# Reading an Interface One Substitution at a Time: A Minibinder Against a Bacterial Glutathione Peroxidase

The target is a bacterial glutathione peroxidase, or possibly one domain of it. Enzymes of this family use glutathione to break down peroxides. Every structure and ranking below was computed by a prediction model, and none has been tested at the bench.

Target sequence: MTDVLPDRLCVDPDSPFHDADVLAKGIGVRFKGEEKTNVEEYCVSEGWVRLAVGNRVDRRGKALTVKLQGPVEPYVKGE

The site combines strands and loops. Target Phe31, Leu51, Ala52, Val66 and Leu68 offer greasy surface, as does Val53 in a neighboring loop. Around them stand basic residues: Lys32, Lys36, Arg50, Arg56 and Lys67. Target Glu34 is a lone acidic spot among them.

The binder is a 79-residue minibinder.

Starting design: SDGDYEFKTPEEMFAFIEEVAEDIAEDDPELRRFMLRKIKRLRRIYLKNGGDADEIFDAFQRILKEAEEFLRRRRRRRQ

Computed backbone of the complex, before any changes:
């Protein structure tokens, strides 16, 4: 059975792109062919990831992130 | 949105990671020297060998982990 992963997914529960059921499956992300473990959000069609900067937060208390452009491949871990 | 940083050039990334390091090490001169020395070395490597913004960011994430280890080792020495 092929699981359909969303085009865009965010770990922040306040995001419209948050999906707890999908996240509970254990989602990994490859960016430019390398596994990234600090992904806060991805978008496949637009080709970007937002990566957390360590454990830093911005002035709103949300994770401080850096947005990087490139090929994105989400996957369910263990597959 | 506010708190998201998008970078197109390595120099923009260096300015960002230097600012993050200064914020992390506020009121901690030993940590500040530790982190800025490593960022200076990273900048020399980049100037010599080239690289893109995501490679610089990956290296900075490693520096953040080293800074955490530095603090952990310092705490053990002071106990």
């Amino acid at each position: 059975m092929t699981d359909v992963l969303p085009d865009r997914l965010c770990v922040d529960p306040d995001s419209p792109f948050h999906d707890a059921d999908v996240l509970a499956k254990g989602i990994g992300v490859r960016f430019k062919g390398e596994e990234k473990t600090n992904v806060e959000e991805y978008c496949v069609s637009e080709g970007w990831v937002r990566l957390a900067v360590g454990n830093r937060v911005d002035r709103r208390g949300k994770a401080l992130t850096v947005k990087l452009q490139g090929p994105v491949e989400p996957y369910v871990k263990g597959e | 949105s506010d708190g998201d940083y998008e970078f197109k050039t390595p120099e923009e990334m260096f300015a960002f990671i230097e600012e993050v390091a200064e914020d992390i090490a506020e009121d901690d001169p030993e940590l500040r020297r530790f982190m800025l020395r490593k960022i200076k070395r990273l900048r020399r490597i980049y100037l010599k060998n080239g690289g893109d913004a995501d490679e610089i960011f990956d290296a900075f994430q490693r520096i953040l982990k080293e800074a955490e280890e530095f603090l952990r080792r310092r705490r053990r020495r002071r106990q």

Its Phe7, Phe16 and Phe57 cover the greasy patch. Binder Tyr5 pairs backbone to backbone with target Thr65 and Lys67, while several acidic side chains face the basic rim.

## 1. Asp54→Trp

Binder Asp54, on helix 3, was replaced by the large aromatic Trp. This variant is expected to bind about as well as the starting design, which stayed the best design so far. Asp54 had touched target Phe31 and Lys32 and formed a salt bridge with Lys32. Trp54 gave up that charge pairing but reached Phe31, Lys32 and Glu34, so added aromatic contact may have offset the lost charge.

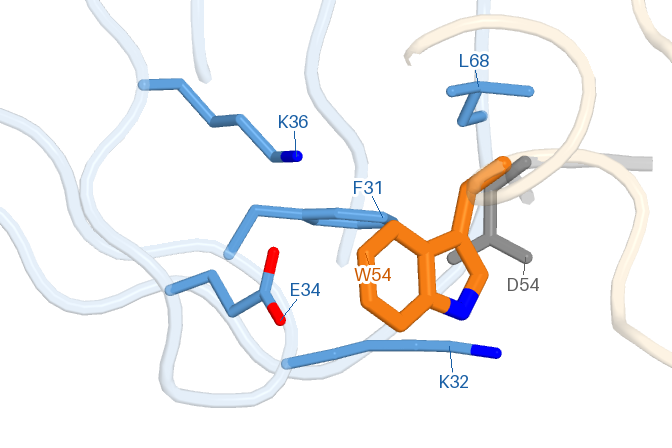
Asp54→Trp, with the old side chain gray, the new one orange and target Phe31, Lys32, Glu34, Lys36 and Leu68 blue. Here and below, any dashes link polar atoms that lie close in one sampled model; the discussion ignores those that don't recur across predictions.

## 2. Gly3→Ser and Asp23→Tyr

Two substitutions came together: Gly3→Ser in the N-terminal loop and Asp23→Tyr on helix 1. The pair is expected to be a much weaker binder, and it was not kept. Gly3 had sat lightly against target Asp58, Leu64 and Thr65, and Asp23 near Arg56. The model could no longer place the binder reliably. Both changes add bulk, but this variant cannot say which one mattered.

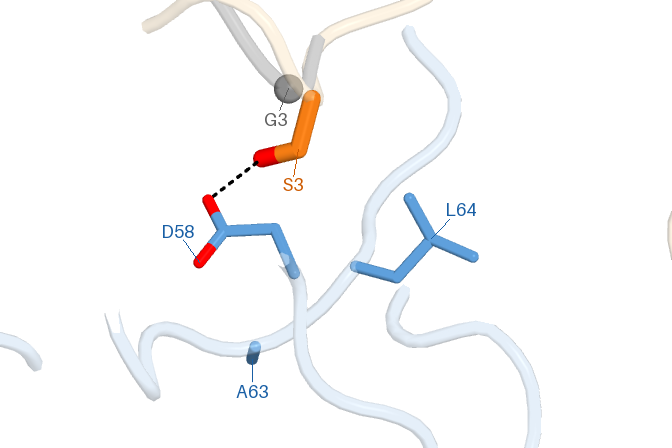
Gly3→Ser beside target Asp58, Ala63 and Leu64.

## 3. Tyr5→Phe and Asp54→Glu

Here Tyr5 in the loop became Phe, and Asp54 on helix 3 became Glu. The variant is expected to match the best design so far, which remained unchanged. Phe5 kept both the contact with target Leu64 and the backbone pairing. Glu54 exchanged the salt bridge with Lys32 for one with Lys36, also touching Phe31 and Leu68. One acid doing the work of another may explain the even result.

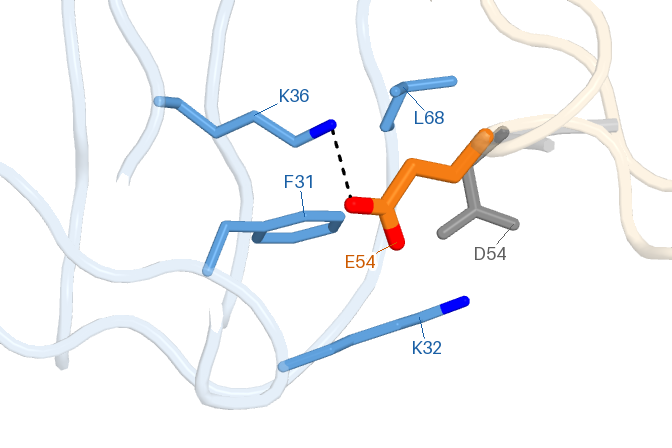
Asp54→Glu near target Phe31, Lys32, Lys36 and Leu68.

## 4. Tyr5→Lys

Tyr5 was next replaced by Lys, a charged side chain in place of an aromatic one. No real change in binding is expected, and the substitution was not carried forward. Lys5 lost the contact with target Leu64 and the backbone pairing with Thr65, but kept the pairing with Lys67. That surviving backbone link, which does not depend on the side chain's character, may be why the swap was tolerated.

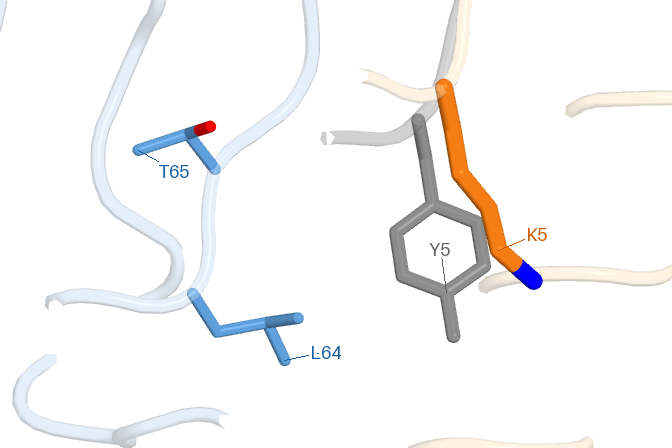
Tyr5→Lys near target Leu64 and Thr65.

## 5. Asp23→Tyr

This variant carried Asp23→Tyr alone, on helix 1. It is expected to be a much weaker binder, so the best design so far stood. Asp23 had only a light contact with target Arg56, yet with Tyr there the model found no dependable pose. A bulky neutral ring in place of a small acid beside a basic residue is a plausible cause. The substitution is damaging by itself in the model, which could account for the earlier pair's result while leaving Ser3 unjudged.

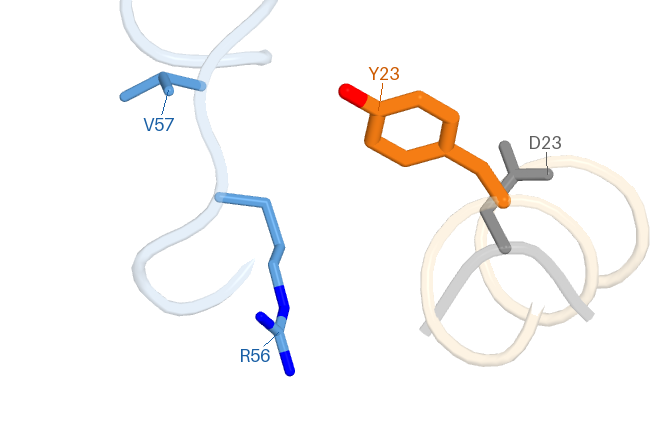
Asp23→Tyr near target Arg56 and Val57.

## 6. Tyr46→Ala

Tyr46, on helix 2, was cut back to Ala. The variant is expected to be a stronger binder and became the best design so far. Neither Tyr46 nor Ala46 held a steady contact with the target, and the salt bridge from binder Asp2 to target Arg59 disappeared. The contacts therefore do not explain the gain.

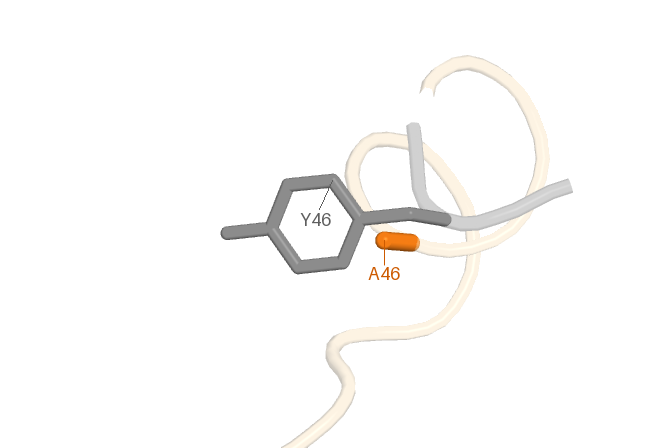
Tyr46→Ala, with no target residue close enough to be drawn.

## 7. Glu18→Asp

On helix 1, Glu18 was shortened to Asp, keeping its negative charge. This is expected to be a weaker binder, and Glu18 was retained. Neither side chain held a steady contact with the target, so the interface offers no reason for the drop.

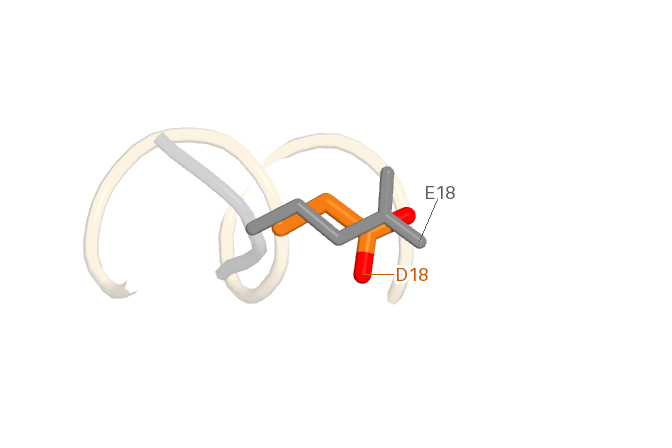
Glu18→Asp, with no target residue close enough to be drawn.

## 8. Phe7→Tyr and Phe16→Val

Two aromatic positions changed at once: Phe7→Tyr in the loop and Phe16→Val on helix 1. The double variant is expected to be a much weaker binder and was set aside. Phe7 had rested on target Val66, and Phe16 on Val53, Leu64 and Val66. Afterward no trustworthy pose emerged. Adding a polar hydroxyl and shrinking a ring both plausibly weaken a greasy contact, but their shares cannot be separated.

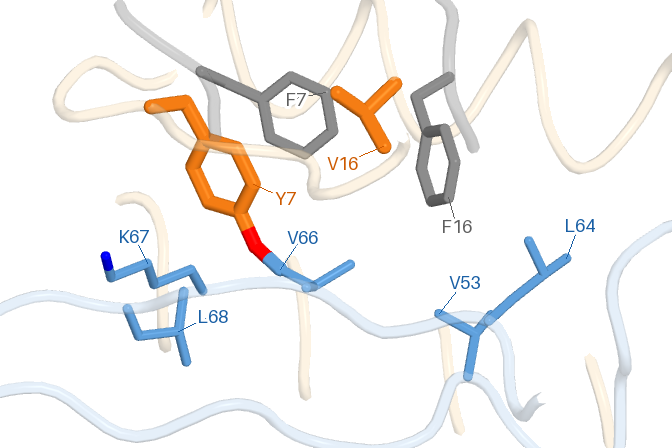
Phe16→Val and Phe7→Tyr around target Val53, Leu64, Val66, Lys67 and Leu68.

## 9. Asp54→Ser

Asp54 was now replaced by Ser, smaller and uncharged. The variant is expected to be a stronger binder, and it became the best design so far. The salt bridge with target Lys32 was lost. Ser54 instead touched Phe31 and formed a hydrogen bond with Lys36. A compact polar side chain may suit this mixed greasy and basic spot better than a charge or a large ring.

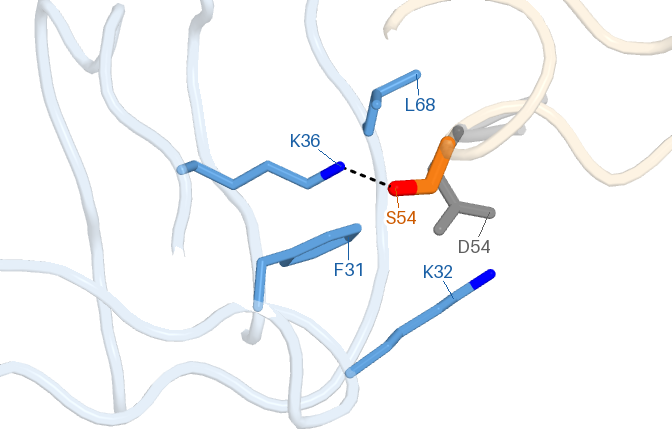
Asp54→Ser near target Phe31, Lys32, Lys36 and Leu68.

## 10. Phe7→Glu and Phe57→Leu

Phe7 in the loop became Glu, and Phe57 on helix 3 became Leu. Together they are expected to make a much weaker binder, and neither was kept. Glu7 gained a salt bridge with target Lys32 but lost Phe7's contact with Val66. Leu57 touched only Leu51, where Phe57 had also covered Val53 and Val66. The pose shifted, and Asp4 lost its contacts with target Arg50. The new charge pair probably did not repay the lost greasy contact, though the two effects remain entangled.

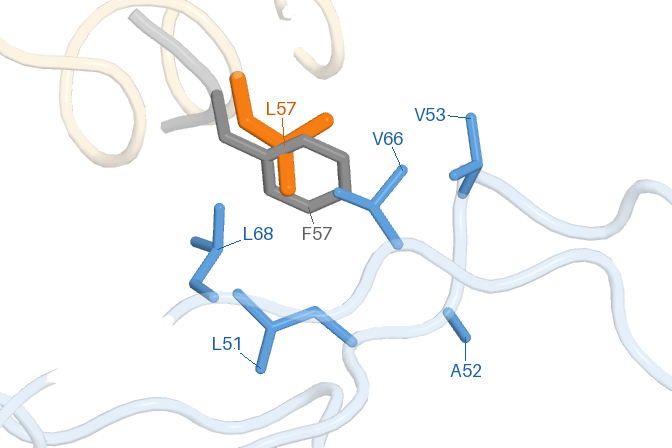
Phe57→Leu near target Leu51, Ala52, Val53, Val66 and Leu68.

## 11. Asp2→Asn, Gly51→Met and Gln61→Asn

Three substitutions were combined: Asp2→Asn near the N-terminus, Gly51→Met in a loop and Gln61→Asn on helix 3. The variant is expected to be a weaker binder and was not adopted. Asn2 lost the salt bridge that Asp2 had made with target Arg60. Met51, like Gly51, had no steady target contact, and Asn61 preserved the hydrogen bonds to the backbone of Ala52 and Gly54. The lost charge pair is one possible cause, but the trio does not isolate it.

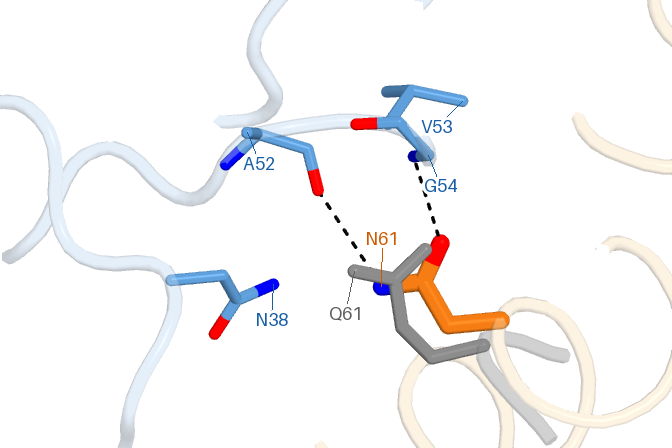
Gln61→Asn near target Asn38, Ala52, Val53 and Gly54.

## 12. Asp2→Asn

Asp2→Asn was then made alone. Binding is expected to stay about level, and Asp2 remained in the best design so far. The salt bridge with target Arg60 vanished again, without visible cost. That charge pair, near the chain's end, probably contributes little, so the previous variant's drop more likely involved Met51, Asn61 or the combination.

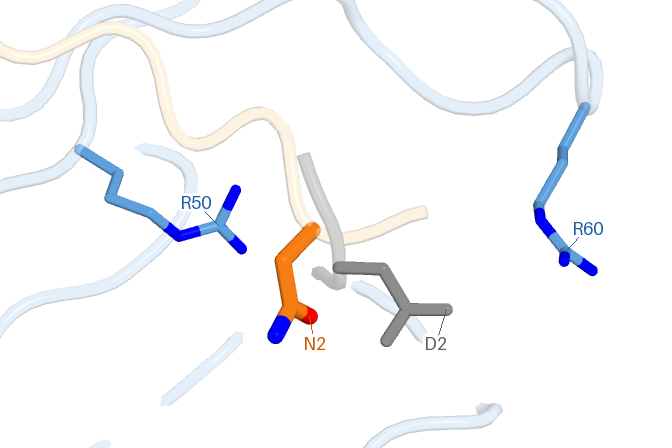
Asp2→Asn near target Arg50 and Arg60.

## 13. Asp2→Asn and Asp4→Asn

Asp2→Asn returned, this time with Asp4→Asn in the same loop. The pair is expected to be a stronger binder and became the best design so far. Asn2 made only slight contact with target Asp58 and Arg59. Asn4 lost the salt bridge with Arg50 but still lay against it, and gained a hydrogen bond to Thr65. Since Asn2 alone changed little, Asn4 seems to matter here, perhaps because a neutral amide suits Thr65, though it was never tried without Asn2.

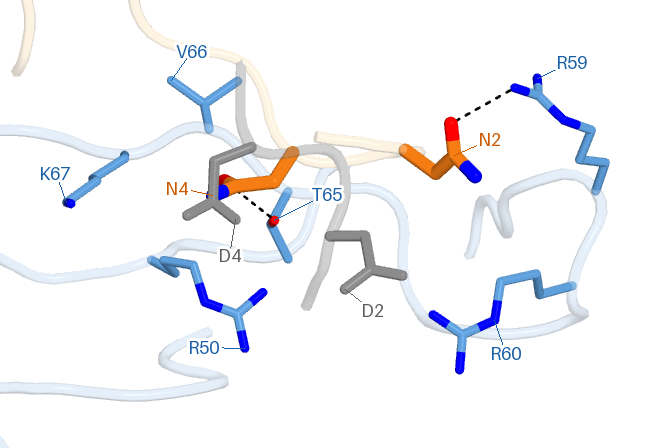
Asp4→Asn and Asp2→Asn near target Arg50, Arg59, Arg60, Thr65, Val66 and Lys67.

## 14. Gly3→Pro and Glu6→Gly

Two loop residues changed: Gly3→Pro and Glu6→Gly. This is expected to be a much weaker binder, and both were dropped. Gly3 had bonded through its backbone to target Thr65, while Glu6 had touched Lys67 and hydrogen-bonded to Gln69. The model lost any convincing pose. Rigid Pro may disturb the backbone pairing, and Gly removes an acidic side chain beside a lysine. Either could contribute.

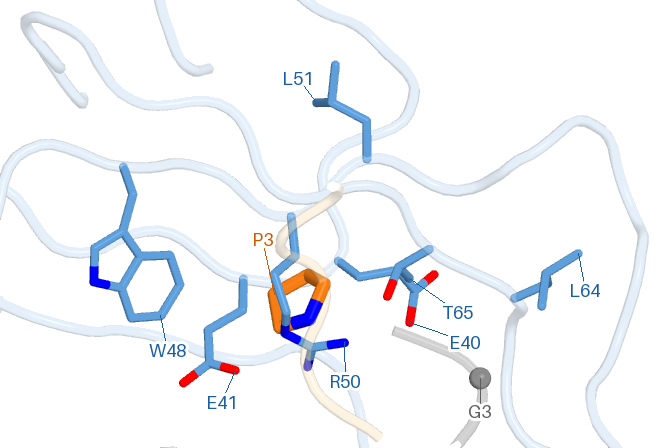
Gly3→Pro, laid onto the earlier design's pose, near target Glu40, Glu41, Trp48, Arg50, Leu51, Leu64 and Thr65.

## 15. Val20→Asp and Ser54→Phe

Val20 on helix 1 became Asp, and Ser54 on helix 3 became Phe. The variant is expected to be a much weaker binder, so Val20 and Ser54 stayed. Oddly, contacts grew: Asp20 formed a salt bridge with target Arg56, and Phe54 spread over Phe31, Lys32, Glu34, Lys36 and Leu68. The contacts do not explain the fall, nor show which substitution caused it.

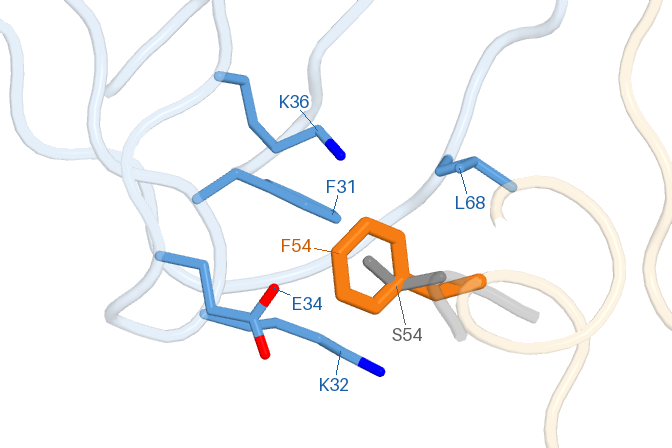
Ser54→Phe near target Phe31, Lys32, Glu34, Lys36 and Leu68.

## 16. Leu47→Arg, Ala53→Leu and Gln61→Asn

Three substitutions arrived together: Leu47→Arg on helix 2, and Ala53→Leu and Gln61→Asn on helix 3. The variant is expected to be a stronger binder and became the best design so far. Arg47 had no steady target contact, Leu53 only grazed Leu68 as Ala53 had, and Asn61 kept its bonds to the backbone of Ala52 and Gly54. Asn4 lost its contact with Arg50, and Ser54 its hydrogen bond to Lys36. Unchanged Phe57 gained contact with Leu68, which may have helped, but no single substitution can claim the gain.

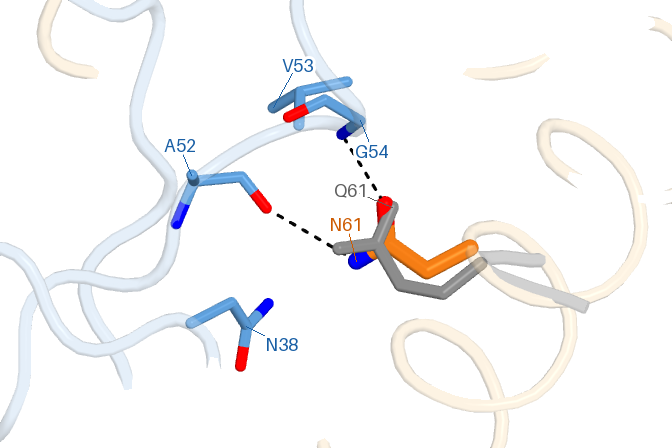
Gln61→Asn near target Asn38, Ala52, Val53 and Gly54.

## The best design overall

The last variant is the overall best, and is expected to be a much stronger binder than the starting design. It carries Asn2, Asn4, Ala46, Arg47, Leu53, Ser54 and Asn61.

Best design: SNGNYEFKTPEEMFAFIEEVAEDIAEDDPELRRFMLRKIKRLRRIARKNGGDLSEIFDAFNRILKEAEEFLRRRRRRRQ

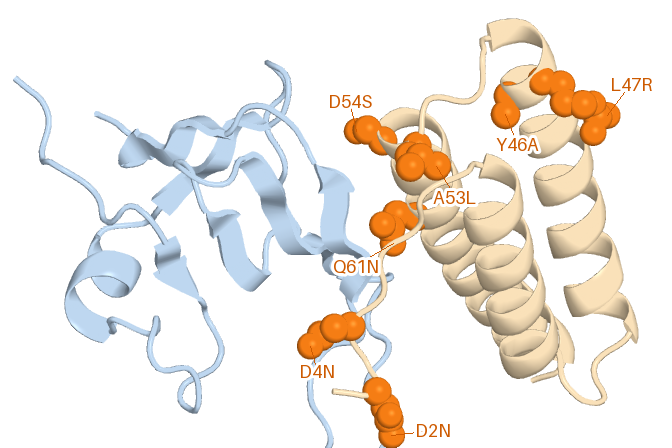
The whole complex, with the target pale blue, the binder pale orange and the side chains that differ from the start shown as orange spheres.

## What this target wants from a binder

The predictions favor an aromatic core. Phe57 covers target Leu51, Ala52, Val53, Val66 and Leu68, with Phe7 and Phe16 alongside. Changes to these residues accompanied large predicted losses, though always in pairs, so the importance of each alone is unproven.

They also favor an N-terminal loop that pairs with target Thr65 and Lys67 through its backbone. Position 5 tolerated Phe and Lys. Gly3 and Glu6 are best kept, with the caution that their substitutions were tested only in company. Asn is favored at position 4, alongside Asn2.

On the helices, Asp23 should stay small and acidic near target Arg56; Tyr there was damaging by itself. At position 54, Ser was preferred to Asp, while Trp and, alongside Phe5, Glu merely equaled Asp. At position 61, Gln and Asn both bonded to the target's backbone, and their relative merit is unresolved.

Two cautions follow. A new salt bridge is no guarantee: Glu7 and Asp20 each gained one in variants predicted to be much weaker, while Asn2 and Asn4 gave theirs up in a stronger one. And residues away from the interface still count, since changes at positions 18 and 46 shifted the prediction without touching the target.